Side-chain swaps in a nanobody against a Streptomyces WXG100 protein

The target was a WXG100 family type VII secretion target from Streptomyces.

Target sequence: MGMNGADLARLRELASKFDGDANQLQGLITSLQTACNDSGGYWTGGKAQQFRAEWESLKPTFDRFVETLRDAGRAARTNADNIDHATN

Starting nanobody, numbered sequentially along the chain: QVQLVESGGGLAKPGGSLRLSCVATGTISSLNLWGWYRQAPGKDRELVAEILMEFLANYADSVKGRFTISRDDAKNAVYLQMSDLKSEDTAVYYCNIILIRIGPDDLGISRYWGQGTRVTVSS

Here is the predicted structure of the unmutated complex.
């Protein structure tokens, strides 16, 4: 109720922003995971082991943040679509 | 090296509020994850809240709706606003930062802890 075309457009922009942020964070996760996997073949010693252990410890937190952003994007899109259908 | 300095702990009554602050000195990577942890007597250290970006935070179930984590990148600081305090919130609270570096020749993850600030909630 009270939602006009500008408000609907802002809601869709927010959904796109959440999706974009999720994509960027997923890319970061992928880069770190790839570095972790590849380092086992050439990067050895205490610093390398510490990097791999720290990343393995952090990955679940970052995965959860990605899902949070995806859920927010879906929620914003669903709200926008419902409003749009109600006005057609 | 990074040093973390916590402040804002103290004594509160049930239902009261406290605001914890933590300021980092040294070089902070642009990609960083702040956290607040706590350790009550006889218990393991537990995550209270963590924040990756200004709007991207997680909270322990026991504090959700009562505590708010926030960050101020200009001041290299993280805060924990604690409201509706309960006796089970009594603990030493620790600030934590994780620095993540991803670059052509600079890959690493570093974790730093503060020394802790005591919070006591008693009637």
């Amino acid at each position: 109720m009270g939602m006009n075309g500008a408000d609907l457009a802002r809601l869709r922009e927010l959904a796109s922003k959440f999706d974009g942020d999720a994509n960027q964070l997923q890319g970061l996760i992928t880069s770190l995971q790839t570095a972790c996997n590849d380092s086992g073949g050439y990067w050895t010693g205490g610093k390398a082991q510490q990097f791999r252990a720290e990343w393995e410890s952090l990955k679940p937190t970052f995965d959860r943040f990605v899902e949070t952003l995806r859920d927010a994007g879906r929620a914003a899109r669903t709200n926008a679509d419902n409003i749009d259908h109600a006005t057609n | 090296q990074v040093q973390l300095v916590e402040s804002g702990g103290g004594l509160a009554k049930p239902g009261g509020s406290l605001r914890l602050s933590c300021v980092a000195t040294g070089t902070i990577s642009s990609l960083n994850l702040w956290g607040w942890y706590r350790q009550a007597p006889g218990k393991d250290r537990e995550l209270v809240a963590e924040i990756l970006m200004e709007f991207l935070a997680n909270y322990a179930d026991s504090v959700k709706g009562r505590f708010t984590i926030s960050r101020d990148d200009a001041k290299n600081a993280v805060y924990l606003q604690m409201s509706d305090l309960k006796s089970e919130d009594t603990a030493v609270y620790y600030c934590n930062i994780i620095l993540i570096r991803i670059g052509p020749d600079d890959l690493g993850i570093s974790r730093y802890w503060g020394q802790g600030t005591r919070v006591t909630v008693s009637s």

All structures and effects on binding described here were computed, and none was measured in a laboratory.

The first mutant had tyrosine in place of the binder's Phe55, a CDR2 residue with no stable hold on the target. With this swap, predicted binding rose, and the mutant became the best design so far. Tyr55 lay against the target's Lys17 and Phe18 and hydrogen-bonded to Asp21, so the added hydroxyl probably anchored the ring in this pose.

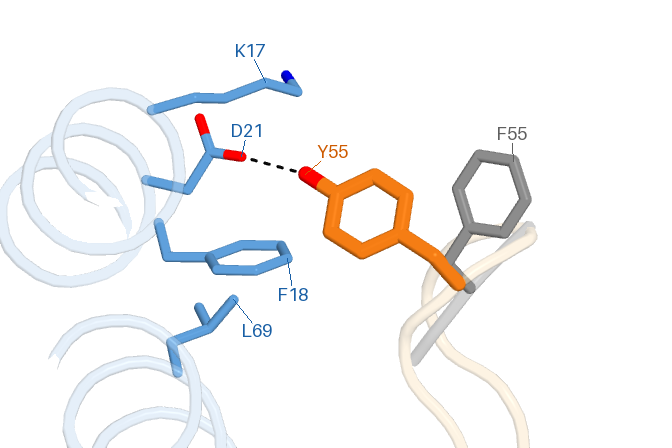
Tyrosine (orange) in place of Phe55 (gray), with the target's Lys17, Phe18, Asp21 and Leu69 in blue. Each close-up shows one of several predicted models, with close polar atoms joined by dashes; the discussion ignores those that don't recur across predictions.

Next came valine in place of Ile109, which sat in CDR3 against the target's Phe51, Glu54 and Trp55. The swap reduced predicted affinity and was dropped. Valine kept Phe51 and Glu54 but lost Trp55, presumably because it is a carbon shorter.

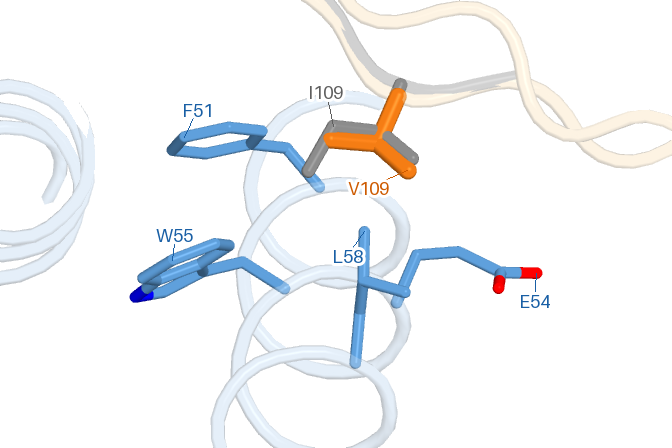
Valine in place of Ile109, with target Phe51, Glu54, Trp55 and Leu58.

Serine was tried in place of the binder's Tyr55, which contacted the target's Lys17, Phe18 and Asp21. The binder was then predicted to bind more loosely, so tyrosine stayed. Serine only grazed Phe18, suggesting that a hydroxyl was of little use without the ring's reach and surface.

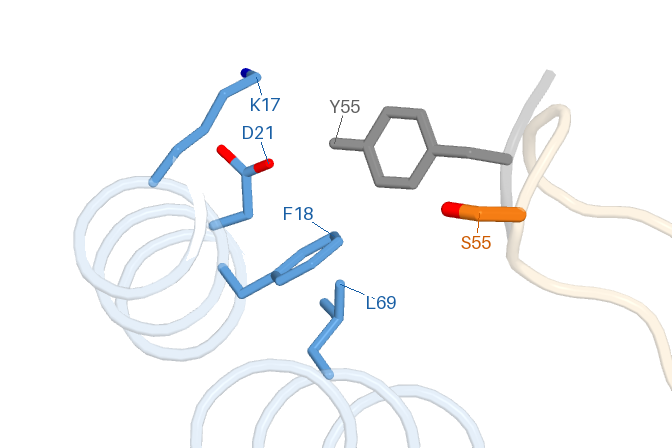
Serine in place of Tyr55, with target Lys17, Phe18, Asp21 and Leu69.

One mutant put phenylalanine in place of both Leu56 and Ile109. In CDR2, Leu56 had touched the target's Phe65, Thr68 and Leu69, while Ile109 had met Phe51, Glu54 and Trp55. Computationally, it bound far less favorably than the best design so far. The model could not place the binder reliably, leaving no contacts to interpret. Either ring, or both, may have been too bulky.

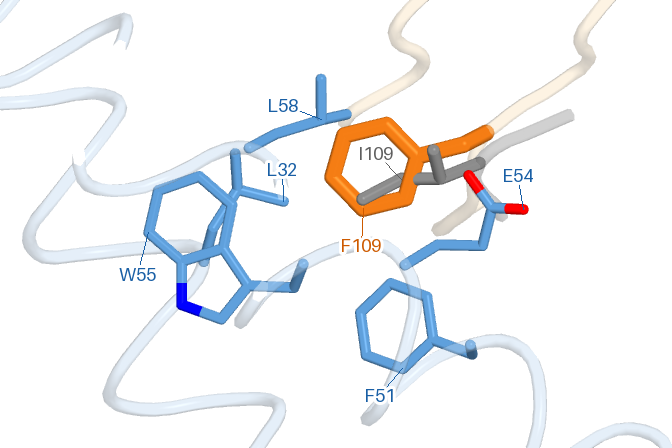
Phenylalanine in place of Ile109, with target Leu32, Phe51, Glu54, Trp55 and Leu58.

Valine in place of Leu33 (CDR1) was paired with glutamate in place of Asn58 (CDR2). Both old residues had leaned on the target's Phe65. Predicted binding after these swaps was reduced, and neither was kept. Val33 touched Phe62 and Phe65, while Glu58 touched Arg64 and Phe65 and hydrogen-bonded to Thr68. These added contacts did not explain the loss.

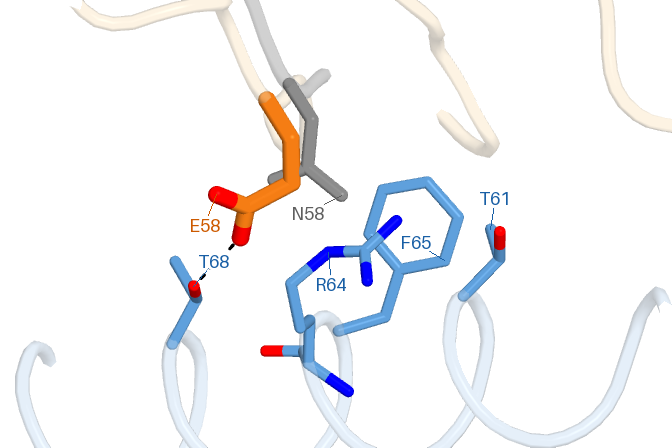
Glutamate in place of Asn58, with target Thr61, Arg64, Phe65 and Thr68.

Leucine went in place of Ile98, a CDR3 residue resting on the target's Leu58. Modelled binding fell, so isoleucine remained. Leucine still met Leu58, leaving the cause unclear, though isoleucine's branch close to the backbone may have suited the site better.

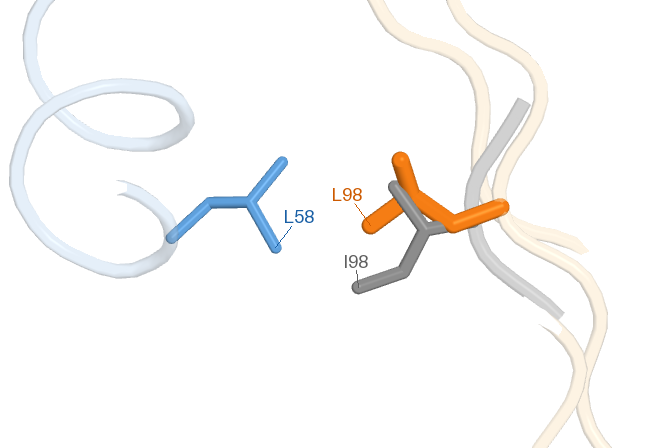
Leucine in place of Ile98, with target Leu58.

Another mutant had methionine in place of Leu33, whose partner was the target's Phe65. The swap was about neutral for predicted affinity and was not adopted. Methionine reached Thr61 and Phe62 as well as Phe65, but its flexibility may have offset the wider contact.

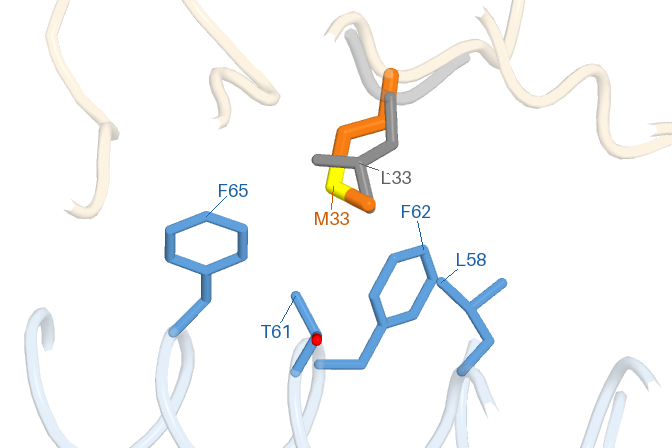
Methionine in place of Leu33, with target Leu58, Thr61, Phe62 and Phe65.

Phenylalanine in place of Tyr55 came together with leucine in place of Ile102. The tyrosine had engaged the target's Lys17, Phe18 and Asp21, and the isoleucine, in CDR3, its Leu28 and Leu32. This binder was expected to bind more loosely and was set aside. Phe55 made no lasting contact, Leu102 traded Leu28 for Ser31, and the binder's Glu50 gained a hydrogen bond to the target's Thr61. Undoing the earlier tyrosine gain probably contributed, leaving leucine's own effect unknown.

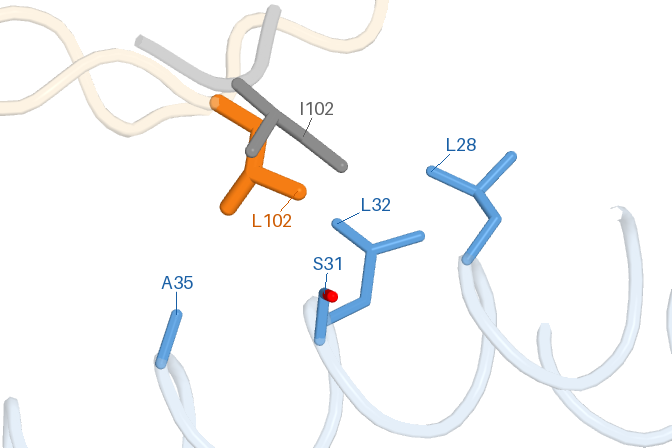
Leucine in place of Ile102, with target Leu28, Ser31, Leu32 and Ala35.

Proline was then put in place of Leu56, which lay against the target's Phe65, Thr68 and Leu69. In the model it bound more favorably, becoming the best design so far. Pro56 met Phe18 and Leu69. Its neighbor Tyr55 left Lys17 and Phe18, gave up its hydrogen bond, and settled against Asp21, Leu25 and Leu69. Proline restricts the backbone, and probably held CDR2 in a shape that suited this largely hydrophobic patch.

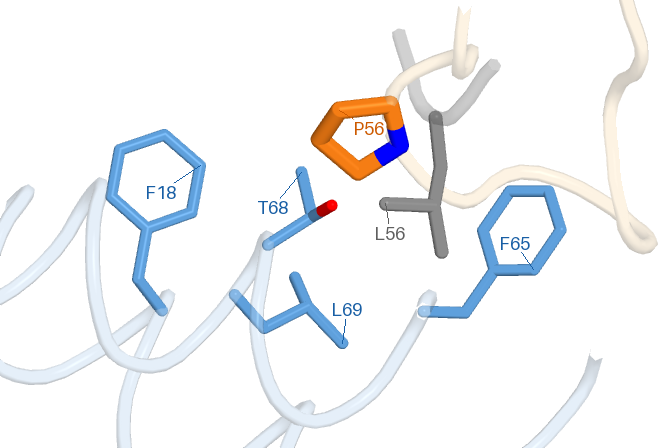
Proline in place of Leu56, with target Phe18, Phe65, Thr68 and Leu69.

The next mutant combined phenylalanine in place of Tyr55 with threonine in place of Ala57. Tyr55 had rested on the target's Asp21, Leu25 and Leu69, while Ala57 only brushed Phe65. Predicted binding after the pair was greatly reduced, and both were discarded. Phe55 lost Leu69, and Thr57 skimmed Phe65 and Thr68. Such small contact changes hardly explained the drop, though a branched residue beside the proline may have strained the loop.

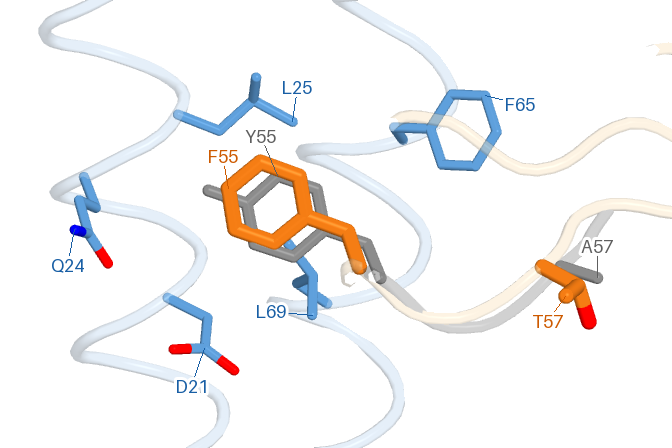
Phenylalanine in place of Tyr55 and threonine in place of Ala57, with target Asp21, Gln24, Leu25, Phe65 and Leu69.

Threonine was tried in place of Ile100, a CDR3 residue touching the target's Leu58 and Phe62. Computed binding fell steeply, so isoleucine stayed. Threonine lost both partners and met only Leu32. A shorter, polar side chain probably filled this oily site poorly and buried a hydroxyl at a cost.

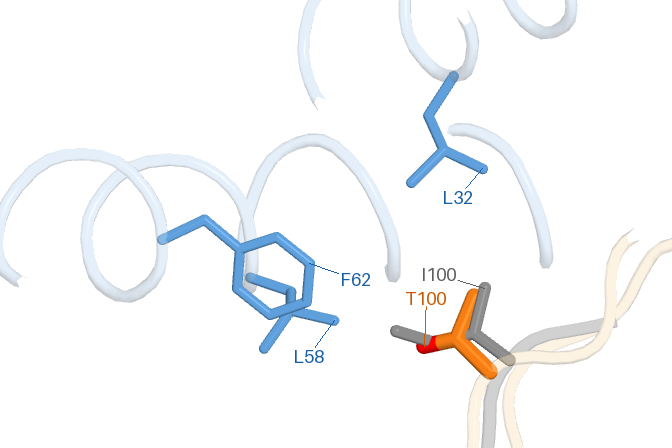
Threonine in place of Ile100, with target Leu32, Leu58 and Phe62.

Isoleucine in place of Leu31 (CDR1) was combined with methionine in place of Ile102. The old residues had touched the target's Leu28 and Leu32, respectively. Together the swaps enhanced predicted affinity, giving a new best design so far. Ile31 kept Leu28 and added Phe62, Met102 kept Leu32 and added Ser31, and the binder's Ile100 lost Leu58. Fuller coverage of the helical surface may have helped, but neither swap could be credited alone.

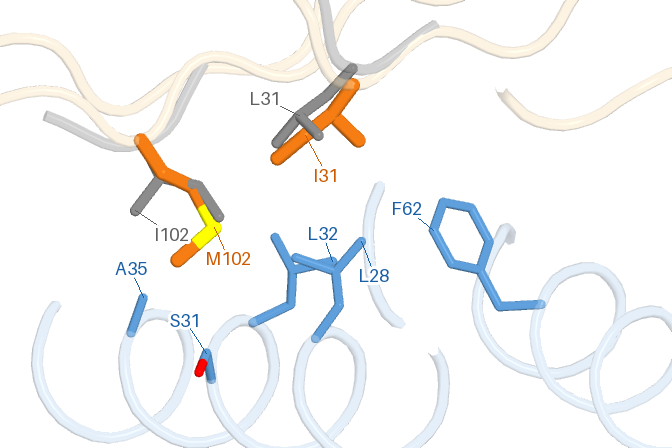
Methionine in place of Ile102 and isoleucine in place of Leu31, with target Leu28, Ser31, Leu32, Ala35 and Phe62.

Isoleucine in place of Met53 (CDR2) accompanied proline in place of Leu107 (CDR3). Met53 had grazed the target's Leu28, and Leu107 had lain against Ala35, Trp43 and Phe51. The binder was predicted to bind far more loosely, and the pair was dropped. Ile53 had no consistent partner and Pro107 held only Trp43, although the binder's Ile100 regained Leu58. Either swap, or their combination, could have been responsible.

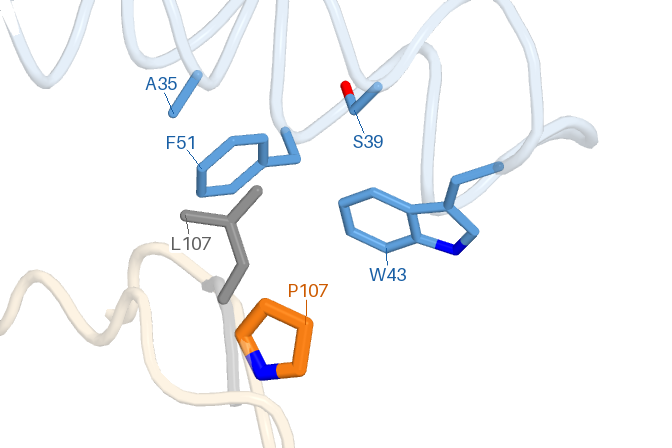
Proline in place of Leu107, with target Ala35, Ser39, Trp43 and Phe51.

Isoleucine then went in place of Leu52, which sat in CDR2 against the target's Leu25, Phe62 and Phe65. Computationally, it bound less favorably than the best design so far, so leucine stayed. Ile52 missed Leu25, while the binder's Ile31 lost Phe62 and its Leu33 lost Phe65. Moving the branch toward the backbone apparently unsettled neighboring side chains too.

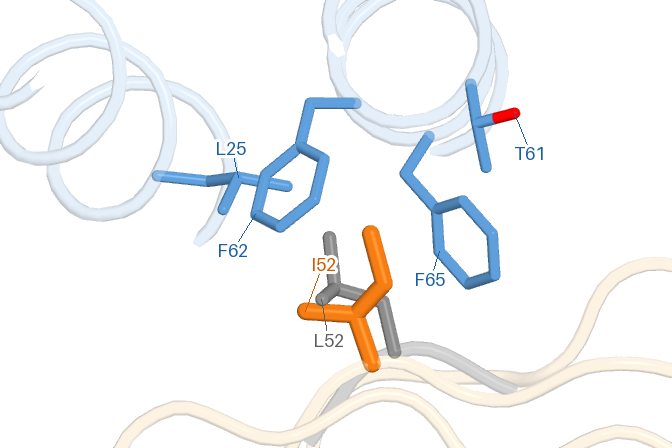
Isoleucine in place of Leu52, with target Leu25, Thr61, Phe62 and Phe65.

Isoleucine was also tried in place of Leu107, the partner of the target's Ala35, Trp43 and Phe51. Predicted binding was essentially unchanged, and leucine was retained. Ile107 kept Trp43 and Phe51 and exchanged Ala35 for Tyr42, suggesting that this aromatic patch accepted more than one hydrophobic shape.

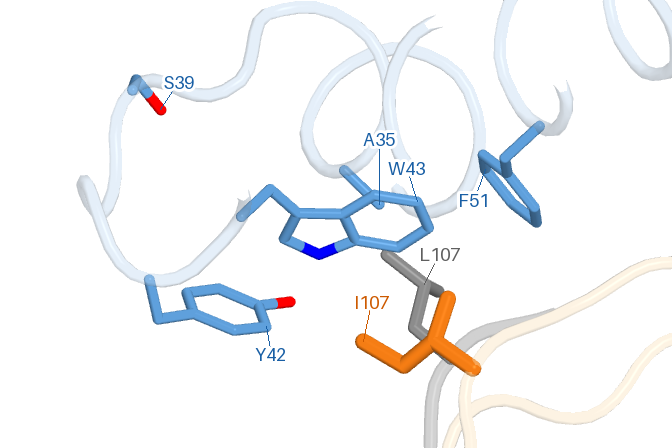
Isoleucine in place of Leu107, with target Ala35, Ser39, Tyr42, Trp43 and Phe51.

Methionine in place of Leu52 was paired with alanine in place of Leu107. Leu52 had met the target's Leu25, Phe62 and Phe65, and Leu107 its Ala35, Trp43 and Phe51. With both swaps, modelled binding fell sharply, and neither was kept. Met52 preserved its partners, whereas Ala107 reached only Trp43. Alanine may have covered too little surface, though a cost from methionine could not be excluded.

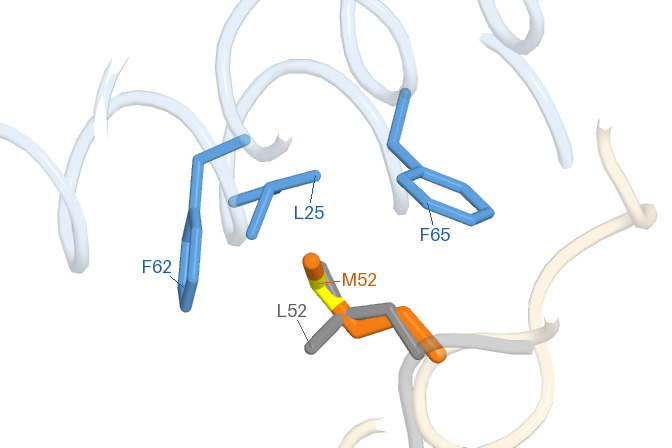
Methionine in place of Leu52, with target Leu25, Phe62 and Phe65.

Glycine went in place of Ala57, which lightly touched the target's Phe65 and Thr68. The swap was roughly neutral for computed affinity, and alanine remained. Glycine still brushed Phe65, so the methyl group seemed to contribute little.

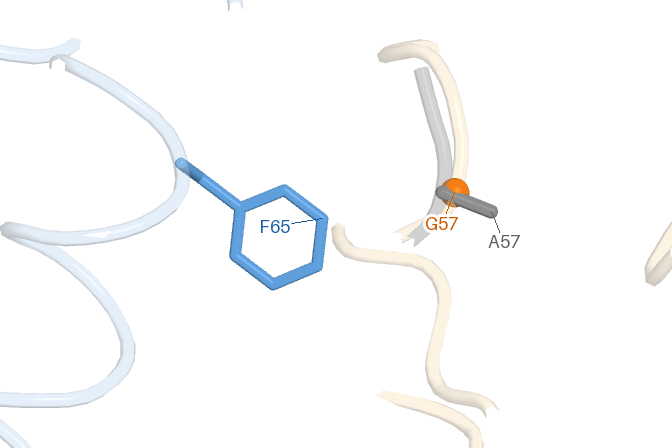
Glycine in place of Ala57, with target Phe65.

Another mutant had valine in place of the same Ala57, beside the target's Phe65 and Thr68. It was predicted to bind much more loosely and was discarded. Valine pressed against Phe65 and the pose shifted. The binder's Met53 reached Asp21, and its Tyr55 regained Phe18 and the hydrogen bond to Asp21, but its Ile31 lost Phe62, and its Leu33 and Glu50 lost Phe65. Position 57 probably lacked room for a branched side chain, which also fitted the threonine mutant.

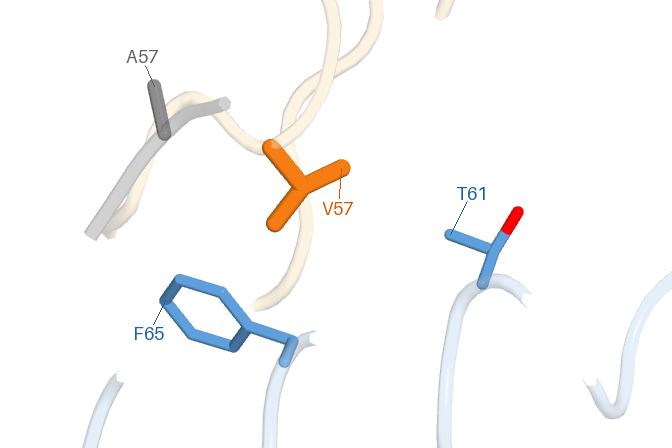
Valine in place of Ala57, with target Thr61 and Phe65.

Phenylalanine in place of Tyr55 was combined with proline in place of Leu107. Tyr55 had touched the target's Asp21, Leu25 and Leu69, and Leu107 its Ala35, Trp43 and Phe51. In the model this mutant bound comparably to the best design so far, which was retained. Phe55 kept the same partners, suggesting that the hydroxyl mattered little once Pro56 was present, and Pro107 met Tyr42 and Trp43. Their tolerance here hinted that Thr57 and Ile53 lay behind the earlier large losses, though neither had been tested alone.

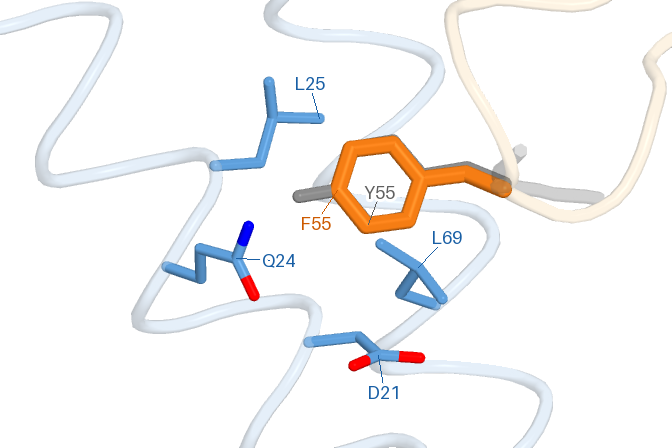
Phenylalanine in place of Tyr55, with target Asp21, Gln24, Leu25 and Leu69.

The best design overall carried Ile31, Tyr55, Pro56 and Met102. It had a confidently modelled interface and was predicted to bind far better than the starting nanobody.

Final sequence: QVQLVESGGGLAKPGGSLRLSCVATGTISSINLWGWYRQAPGKDRELVAEILMEYPANYADSVKGRFTISRDDAKNAVYLQMSDLKSEDTAVYYCNIILIRMGPDDLGISRYWGQGTRVTVSS

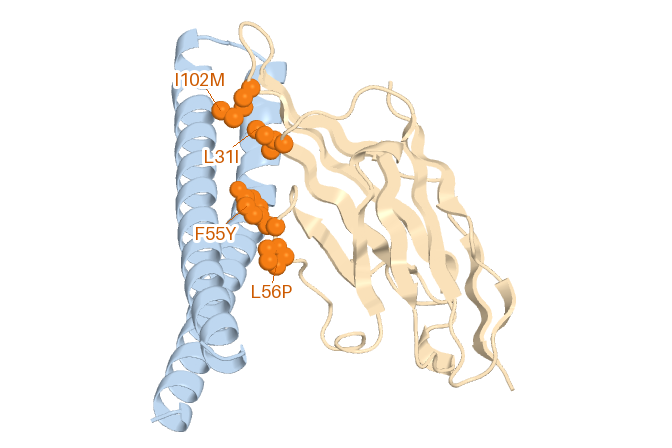
The final complex, with the target in pale blue, the binder in pale orange and side chains that differ from the start as orange spheres.

The predictions favored closely fitted hydrophobic side chains along the target's helices. Binder Ile31, Leu33, Leu52, Ile98, Ile100 and Met102 covered the surface formed by target Leu25, Leu28, Leu32, Leu58, Phe62 and Phe65. Ile109 reached the target's Phe51 and Trp55, while position 107, against Trp43, tolerated leucine, isoleucine and, in one pairing, proline. In CDR2, the model preferred an aromatic ring at 55 and proline at 56, near the target's Phe18, Leu25 and Leu69, with alanine or glycine at 57. Polar support came from binder Glu50, salt-bridged to target Arg64, and binder Asn58, hydrogen-bonded to target Thr68.

The predictions disfavored a small polar residue at binder position 55 or 100, a shorter chain at 109, branching at 57, and phenylalanines at 56 and 109 together. Even exchanging leucine and isoleucine at 52 or 98 lowered predicted binding, so shape appeared to matter alongside hydrophobicity.